The target is an LptF/LptG family permease from Gammaproteobacteria.

Target sequence: MWHRQGDEYIHINAVQPGGKLTGVTRYVFDDQQRLLRSSFAQQALYQDGYWLLEDVVYTDLQERSTSTAQASSERWDVEISPQ

Starting antibody Fv, numbered sequentially along each chain: VH: EVQLVESGGGLIQPGGSLRLSCAASGLTSGYPLMSWVRQAPGKGLEWVSVIITPPDTFYADSVKGRFTISRDNSKNTLYLQMNSLRAEDTAVYYCARQRGYLGSWGQGTLVTVSS VL: DIQMTQSPSSLSASVGDRVTITCQASQDISDYLNWYQQKPGKAPKLLIYDADKLQTGVPSRFSGSGSGTDFTFTISSLQPEDIATYYCQQDDDLEITFGQGTRLEIK

Co-folded model of the target and the binder:
């Protein structure tokens, strides 16, 4: 399942009832459509008006280098209905 | 200016394999989106595959499991490995730089799958 | 899969005519729709992106409009060099799809 919001493309492995997404990949592009960051979250849980991404791994892409980071959770303001 | 040149097309028997190449020049460094689009003779355009980063690749259902897109950024070259070819894979294959839209296209390379 | 349906499949028009081609998406794609021109034996060329934005170097007689599911491509005054097949393409997702094409001929 794909969702697009501006220059960000989101791929979701599974949509589950009760406001849960499984396997959320986010691709963030610059104004020349080069990939700046990709991230993978094990799941996203709908909160009251936003999504909470859980167990997130980020890959930041630079011209000469690539770096990684992690977060146990991240607030995600995206226009995806929990339904 | 981005320039894309495809090569590797030809005549192949059903069940055969081919690898297409797309030599790119004028691309900025980094990970631009690159895709393959095909057009059967007298038919419309059909998207085949896109590569974002290895292993992040996506395929049309018609080629999934048979085709593999890849890139070698040190050579500025995009590849399409085509296995288990079928008659319906006969087409001109274009590589394109994707920006959401497809702004730069190669000239195409013809693949004919026939006994 | 987002299916794109173009109408008409082909049309014939005279030089100077206003030409309109429509494209319908199987779901709401916002304004994430592009238009291409393909002349015989050539690769497609982008004309319009994001429904209504003219690509650099494209003549102003070409225009686009629409949002959601219904989109229109217009040539305000047809020229002889506009003989081509025209395609719409959605980019609401990275697995893009094309319309089946509209073949335009000069009477």
């Amino acid at each position: 399942m794909w969702h697009r919001q501006g220059d960000e493309y989101i791929h979701i492995n599974a949509v589950q009832p009760g406001g849960k997404l499984t396997g959320v990949t986010r691709y963030v592009f610059d104004d020349q459509q080069r990939l700046l960051r990709s991230s993978f979250a094990q799941q996203a849980l709908y909160q009251d008006g936003y999504w909470l991404l859980e167990d997130v791994v980020y890959t930041d892409l630079q011209e000469r280098s690539t770096s990684t980071a992690q977060a146990s959770s991240e607030r995600w303001d995206v226009e995806i209905s929990p339904q | 200016e981005v320039q894309l040149v495809e090569s590797g097309g030809g005549l192949i028997q059903p069940g055969g394999s081919l690898r297409l190449s797309c030599a790119a020049s004028g691309l900025t460094s980094g990970y631009p989106l690159m895709s393959w689009v095909r057009q059967a003779p007298g038919k419309g355009l059909e998207w085949v595959s896109v590569i974002i980063t290895p292993p992040d690749t996506f395929y049309a259902d018609s080629v999934k499991g048979r085709f593999t897109i890849s890139r070698d950024n040190s050579k500025n070259t995009l590849y399409l490995q085509m296995n288990s070819l079928r008659a319906e894979d006969t087409a001109v294959y274009y590589c394109a730089r994707q920006r959401g839209y497809l702004g730069s296209w190669g000239q195409g390379t013809l693949v004919t799958v026939s006994s | 899969d987002i299916q794109m349906t173009q109408s008409p499949s082909s049309l014939s028009a005279s030089v100077g005519d206003r030409v309109t081609i429509t494209c319908q998406a199987s779901q709401d794609i916002s304004d994430y729709l592009n238009w291409y021109q393909q002349k015989p034996g050539k690769a497609p060329k982008l004309l319009i992106y994001d429904a209504d934005k003219l690509q650099t170097g494209v003549p102003s007689r070409f225009s686009g409009s629409g949002s959601g599911t219904d989109f229109t491509f217009t040539i305000s005054s047809l020229q002889p060099e506009d003989i081509a097949t025209y395609y719409c393409q959605q980019d609401d997702d990275l697995e893009i799809t094309f319309g089946q094409g509209t073949r335009l001929e000069i009477k």

All structures and all shifts in binding described here are computed predictions, with no measurement to confirm them.

The first candidate makes the light-chain edits Y32S and L94S, and is predicted to bind far worse than the starting design, which remains the template. Y32 normally lies against target R4 and hydrogen-bonds to the backbone of target G6, while L94 rests on target W2 and Y9. The candidate yields no reliable structure, but serine is probably too small to replace this packing.

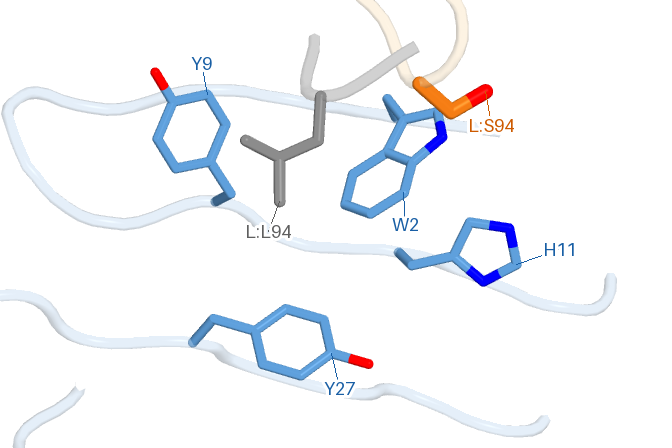
Light-chain L94S, overlaid on the template's pose near target W2, Y9 and Y27, with the old side chain gray, the new one orange and target residues blue. Throughout, dashed lines are the polar contacts of just the one model drawn; the text follows the consensus of the predictions, so the two can differ.

Heavy-chain T28H with light-chain Y32W and D93V has a negative predicted effect. Heavy-chain residue 28 stays peripheral, and valine touches target W2 as the aspartate did. Tryptophan still covers target R4 but loses the hydrogen bond to target G6. That loss may matter, and a new backbone bond from light-chain D91 to target Y9 does not rescue the candidate.

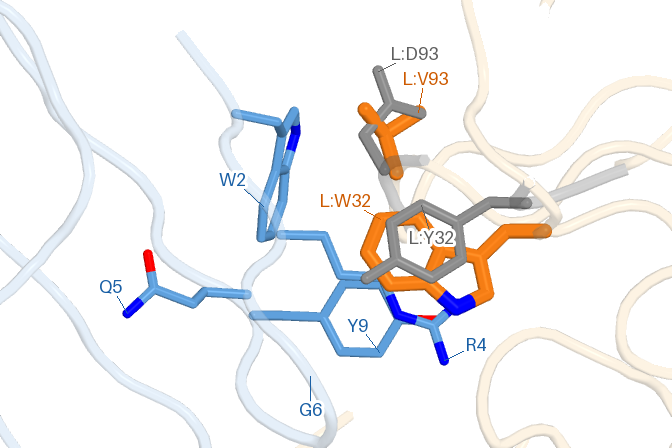
Light-chain Y32W and D93V beside target W2, R4, G6 and Y9.

Pairing heavy-chain R99Y with light-chain L94Y is predicted to impair binding severely. A flexible arginine against target Q33 and a leucine against target W2 and Y9 both give way to rigid rings. Crowding is plausible, but no dependable pose emerges to show it.

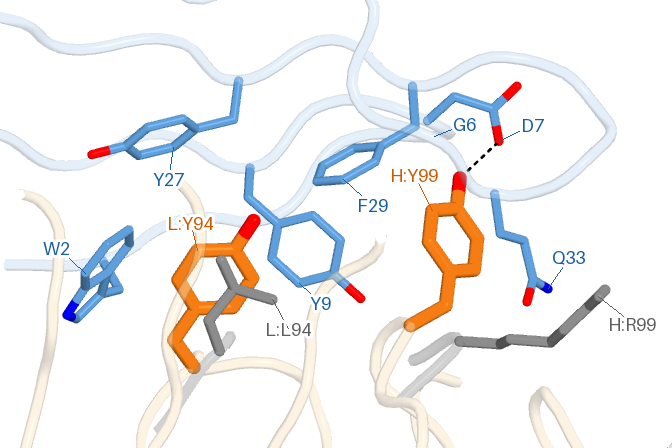
Heavy-chain R99Y and light-chain L94Y with target W2, Y9, F29 and Q33.

With the heavy-chain edits S29Y and L33W, the antibody is predicted to bind worse. Y29 keeps the serine's contact with target E63 and adds target R34, while W33 keeps the leucine's contact with target F29 and adds target Y9. These wider contacts do not explain the decline.

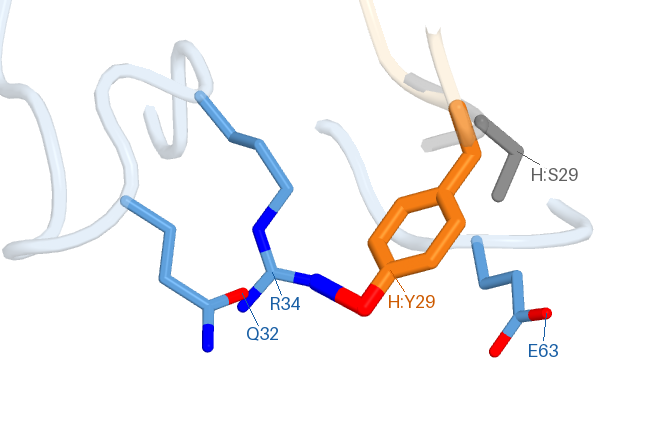
Heavy-chain S29Y near target Q32, R34 and E63.

The light-chain edits Y32I and L94F are together predicted to diminish binding. Isoleucine still meets target R4 but has no hydroxyl to offer target G6. Phenylalanine extends the leucine's reach from target W2 and Y9 to target Y27 and F29, while neighboring light-chain E95 loses its hydrogen bond and packing with target W2. The extra nonpolar contact may come at the cost of well-placed polar bonds.

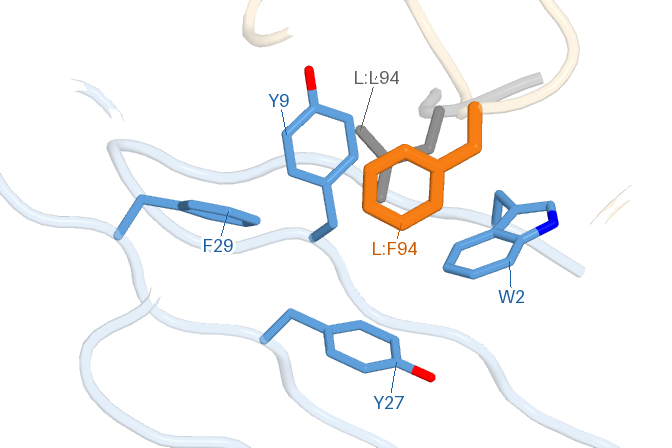
Light-chain L94F among target W2, Y9, Y27 and F29.

A candidate combining heavy-chain S29R and L33Y with light-chain D92S is predicted to bind about as well as the template, which is retained. Y33 adds packing on target Q33, R34 and L35, with hydrogen bonds to the backbone of the first two. R29 leaves target E63 and bonds to the backbone of target L35, while light-chain residue 92 remains marginal. Light-chain D50 gains a salt bridge to target R4, but heavy-chain R29 and R99 now approach target R34 and R4, respectively. Repulsion between these positive charges may cancel the gains.

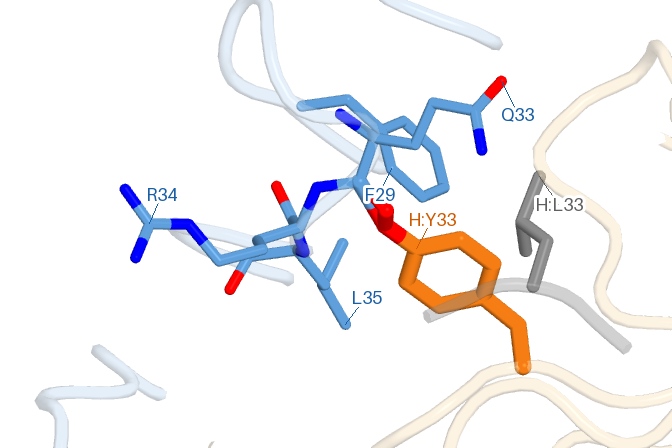
Heavy-chain L33Y beside target F29, Q33, R34 and L35.

For the light-chain edits Y32F, D91I and D93G, the predicted effect is strongly negative. They remove the hydroxyl that bonds to target G6, the carboxylate that forms a salt bridge with target R4, and a side chain touching target W2. No trustworthy pose results, although leaving the target's arginine without its acidic partner is a likely cost.

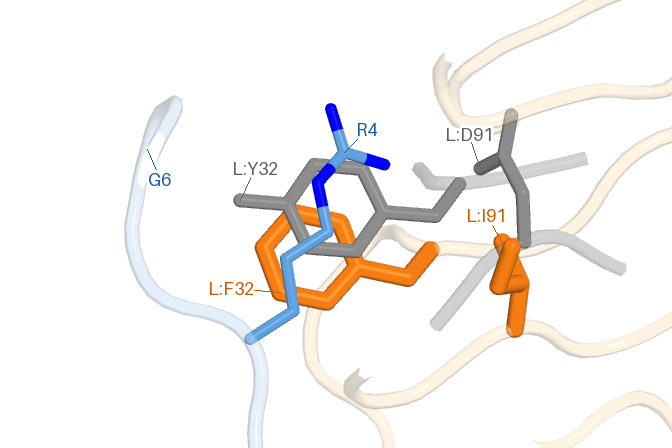
Light-chain Y32F and D91I near target R4 and G6.

The heavy-chain edits Y31R and I52V are predicted to improve binding, and this candidate becomes the template. Arginine preserves the tyrosine's backbone hydrogen bond with target L35 and its packing on target L61. Valine, like isoleucine, touches target Y27 and L35. The gains appear elsewhere: heavy-chain T53 meets target L35, heavy-chain F58 meets target Y27, and light-chain D91 adds a hydrogen bond to target Y9. Trimming residue 52 may let its neighbors settle closer, but the two edits cannot be separated.

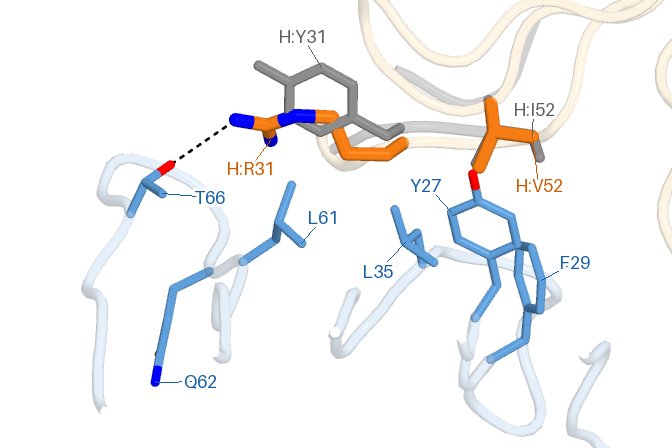
Heavy-chain Y31R and I52V with target Y27, L35 and L61.

Heavy-chain L33F and D56Y, joined by light-chain D91H, are predicted to diminish binding sharply. In the template, L33 touches target F29, D56 hydrogen-bonds to target Y27, and D91 holds target R4 and Y9. The candidate has no reliable pose to inspect. Histidine, like isoleucine earlier, cannot supply the negative charge at light-chain position 91, which may be part of the cause.

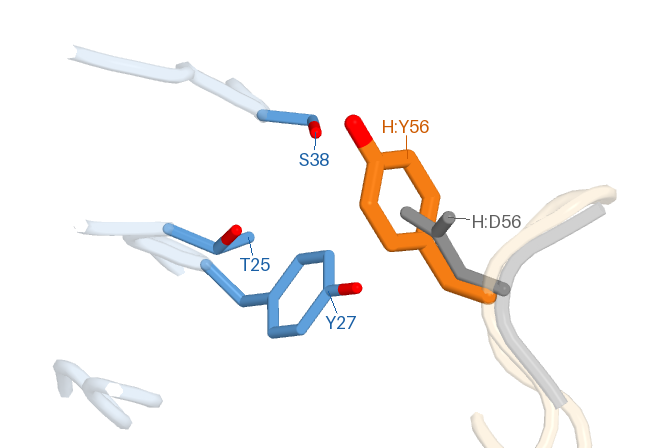
Heavy-chain D56Y, superimposed on the template's pose near target T25, Y27 and S38.

Heavy-chain F58Y together with light-chain D92Y and D93S is predicted to boost binding, and all three edits enter the template. Y58 keeps the ring against target W2 and Y27, reaches target H11, and adds a hydrogen bond to target Y27. Y92 turns a glancing contact into packing on target H3 and R4, with a hydrogen bond to H3. S93 stays against target W2 and now bonds to it. These additions appear to outweigh the hydrogen bonds lost from heavy-chain R31 and R97 to the backbone of target L35 and Q32.

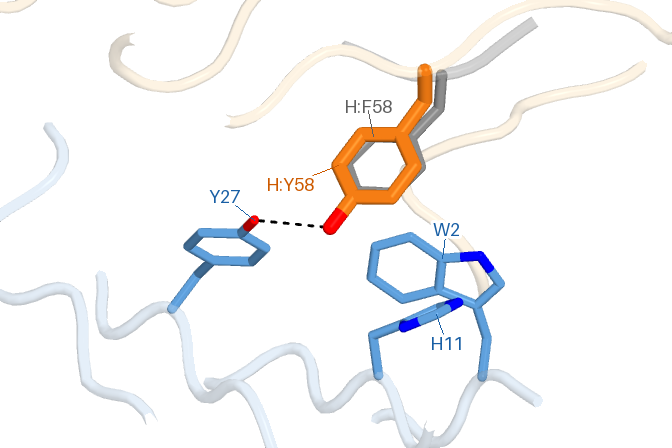
Heavy-chain F58Y beside target W2, H11 and Y27.

A candidate carrying light-chain Y32S and S93L is predicted to bind worse. Serine at position 32 only grazes target R4 and loses the bond to target G6. Leucine spreads over target W2, H3 and R4 but gives up the hydrogen bond to W2. Light-chain D91 also loses its salt bridge and hydrogen bonds to target R4 and Y9. Although light-chain Y92 gains a backbone bond to target R4, the arrangement around that arginine seems to have loosened.

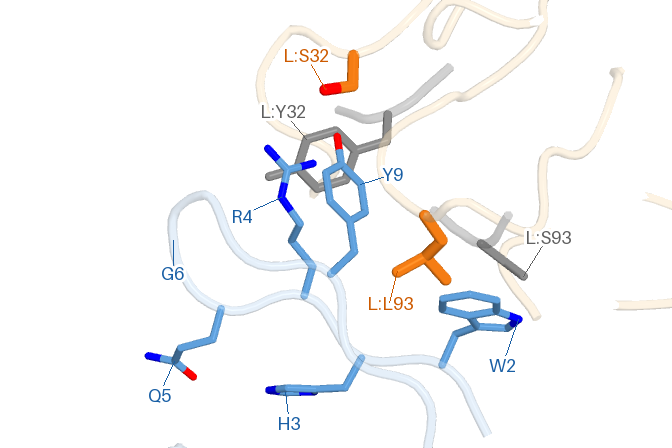
Light-chain S93L and Y32S near target W2, H3, R4 and G6.

The heavy-chain edits S29D, P32D and G100F leave predicted binding essentially unchanged and are not adopted. D29 trades a faint contact with target E63 for a salt bridge to target R34, which D32 only brushes. F100 packs against target R4, D7, Y9, F29 and Q33, where glycine made little contact. Meanwhile light-chain D91 loses hydrogen bonds to target R4 and Y9, and light-chain Y92 comes away from target R4. The new ring may be displacing useful contacts as it makes its own.

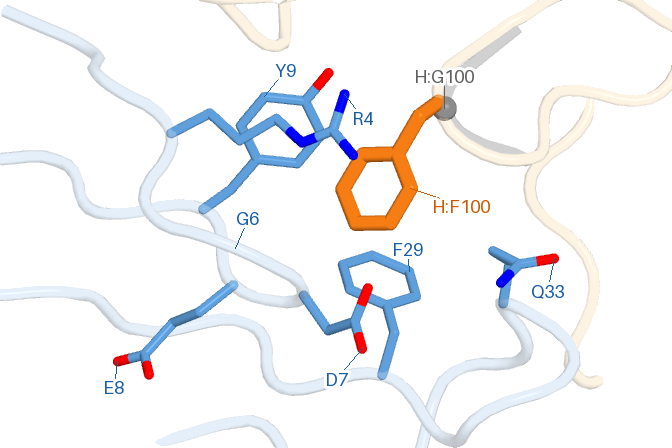
Heavy-chain G100F among target R4, D7, Y9, F29 and Q33.

Light-chain Y32F with L94Y is predicted to impair binding greatly. Phenylalanine still lies against target R4 and G6 but cannot hydrogen-bond to G6. Y94 keeps target W2 and Y9 while exchanging target Y27 for F29. Light-chain S93 loses its bond to target W2, and heavy-chain T53 leaves target L35. Both candidates containing L94Y have large predicted losses, suggesting a poor fit, though neither isolates that edit.

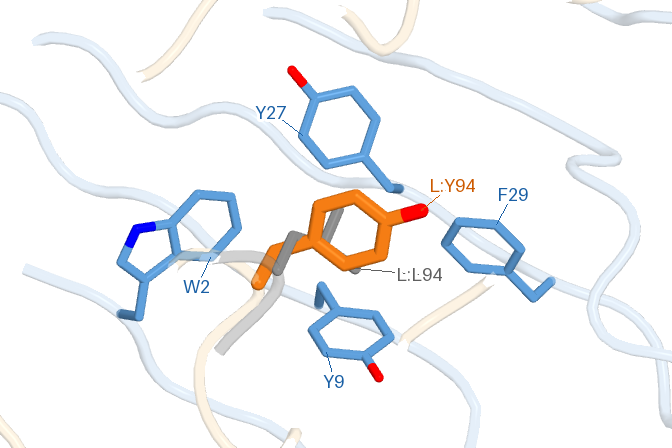
Light-chain L94Y with target W2, Y9, Y27 and F29.

For heavy-chain S29D and G30I, the predicted effect is positive, and the pair joins the template. Where glycine scarcely reached target L61, I30 packs on target R64 and S65 and forms a backbone-to-backbone hydrogen bond with target E63. D29 rests against target E63, and heavy-chain R31 regains its backbone bond with target L35. Heavy-chain T53 shifts from target L35 to L61, and light-chain S93 loses its bond to target W2. The stiffer, bulkier isoleucine probably helps seat this loop, though the credit belongs to the pair.

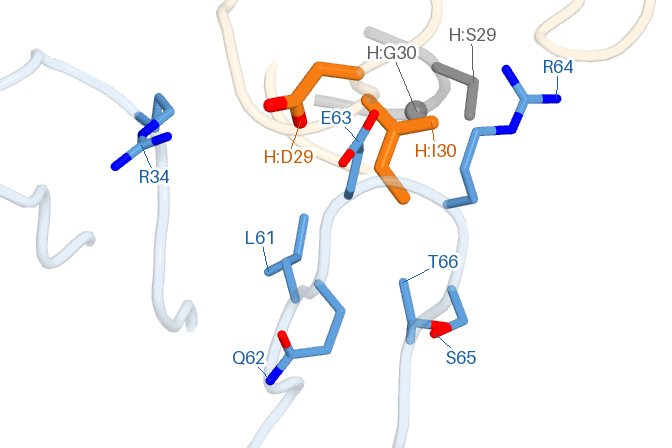
Heavy-chain G30I and S29D beside target L61, E63, R64 and S65.

Heavy-chain D29S and P32H with light-chain S93D are predicted to diminish binding. H32 packs on target R34, which proline only grazed, and D93 touches target W2 as serine did. S29 loses steady contact, however, and heavy-chain I30 moves to target L61, abandoning target E63, R64 and S65. Despite a new salt bridge from heavy-chain R31 to target D30, replacing the proline or the aspartate may have unseated the loop.

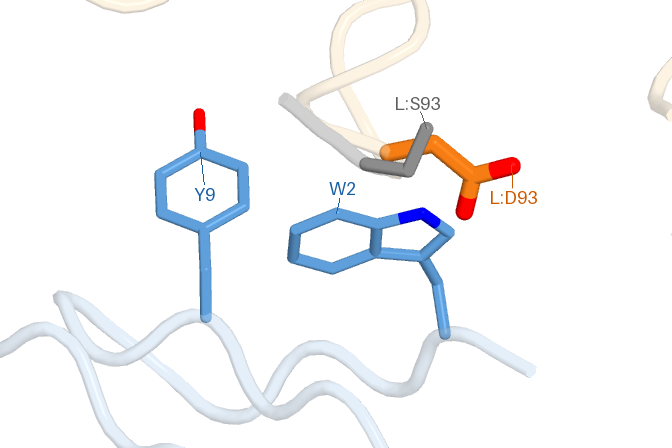
Light-chain S93D near target W2 and Y9.

The best design is the template carrying heavy-chain S29D, G30I, Y31R, I52V and F58Y with light-chain D92Y and D93S. It is predicted to bind far better than the starting design, with a confidently modelled interface.

Final sequence: VH: EVQLVESGGGLIQPGGSLRLSCAASGLTDIRPLMSWVRQAPGKGLEWVSVIVTPPDTYYADSVKGRFTISRDNSKNTLYLQMNSLRAEDTAVYYCARQRGYLGSWGQGTLVTVSS VL: DIQMTQSPSSLSASVGDRVTITCQASQDISDYLNWYQQKPGKAPKLLIYDADKLQTGVPSRFSGSGSGTDFTFTISSLQPEDIATYYCQQDYSLEITFGQGTRLEIK

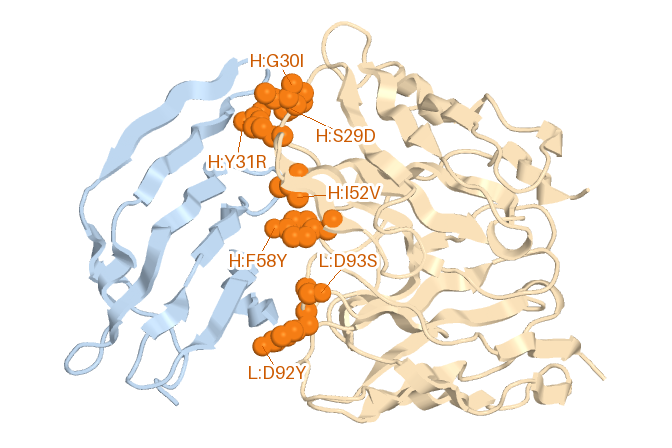
The whole final complex, with the target pale blue, the antibody pale orange and side chains that differ from the start as orange spheres.

The predictions favor a binder that holds target R4 between an acid at light-chain 91 and tyrosines at light-chain 32 and 92, which also hydrogen-bond to target G6 and H3. On the aromatic face formed by target W2, Y9, H11 and Y27, they favor leucine at light-chain 94, serine at light-chain 93, and valine at heavy-chain 52. Hydrogen-bonding side chains complete this patch: light-chain E95 for target W2, and heavy-chain D56 and Y58 for target Y27. Heavy-chain L33 covers target F29. Along target L35 and L61 to S65, the preferred arrangement is heavy-chain D29, I30 and R31 with P32 retained, combining backbone hydrogen bonds with side-chain packing.

The predictions disfavor replacing light-chain Y32, removing the charge of light-chain D91, or putting serine or an aromatic ring at light-chain 94, although each was tested only alongside other edits. Added bulk tends to pay off where it reaches new target surface and spares the polar contacts around target R4 and W2.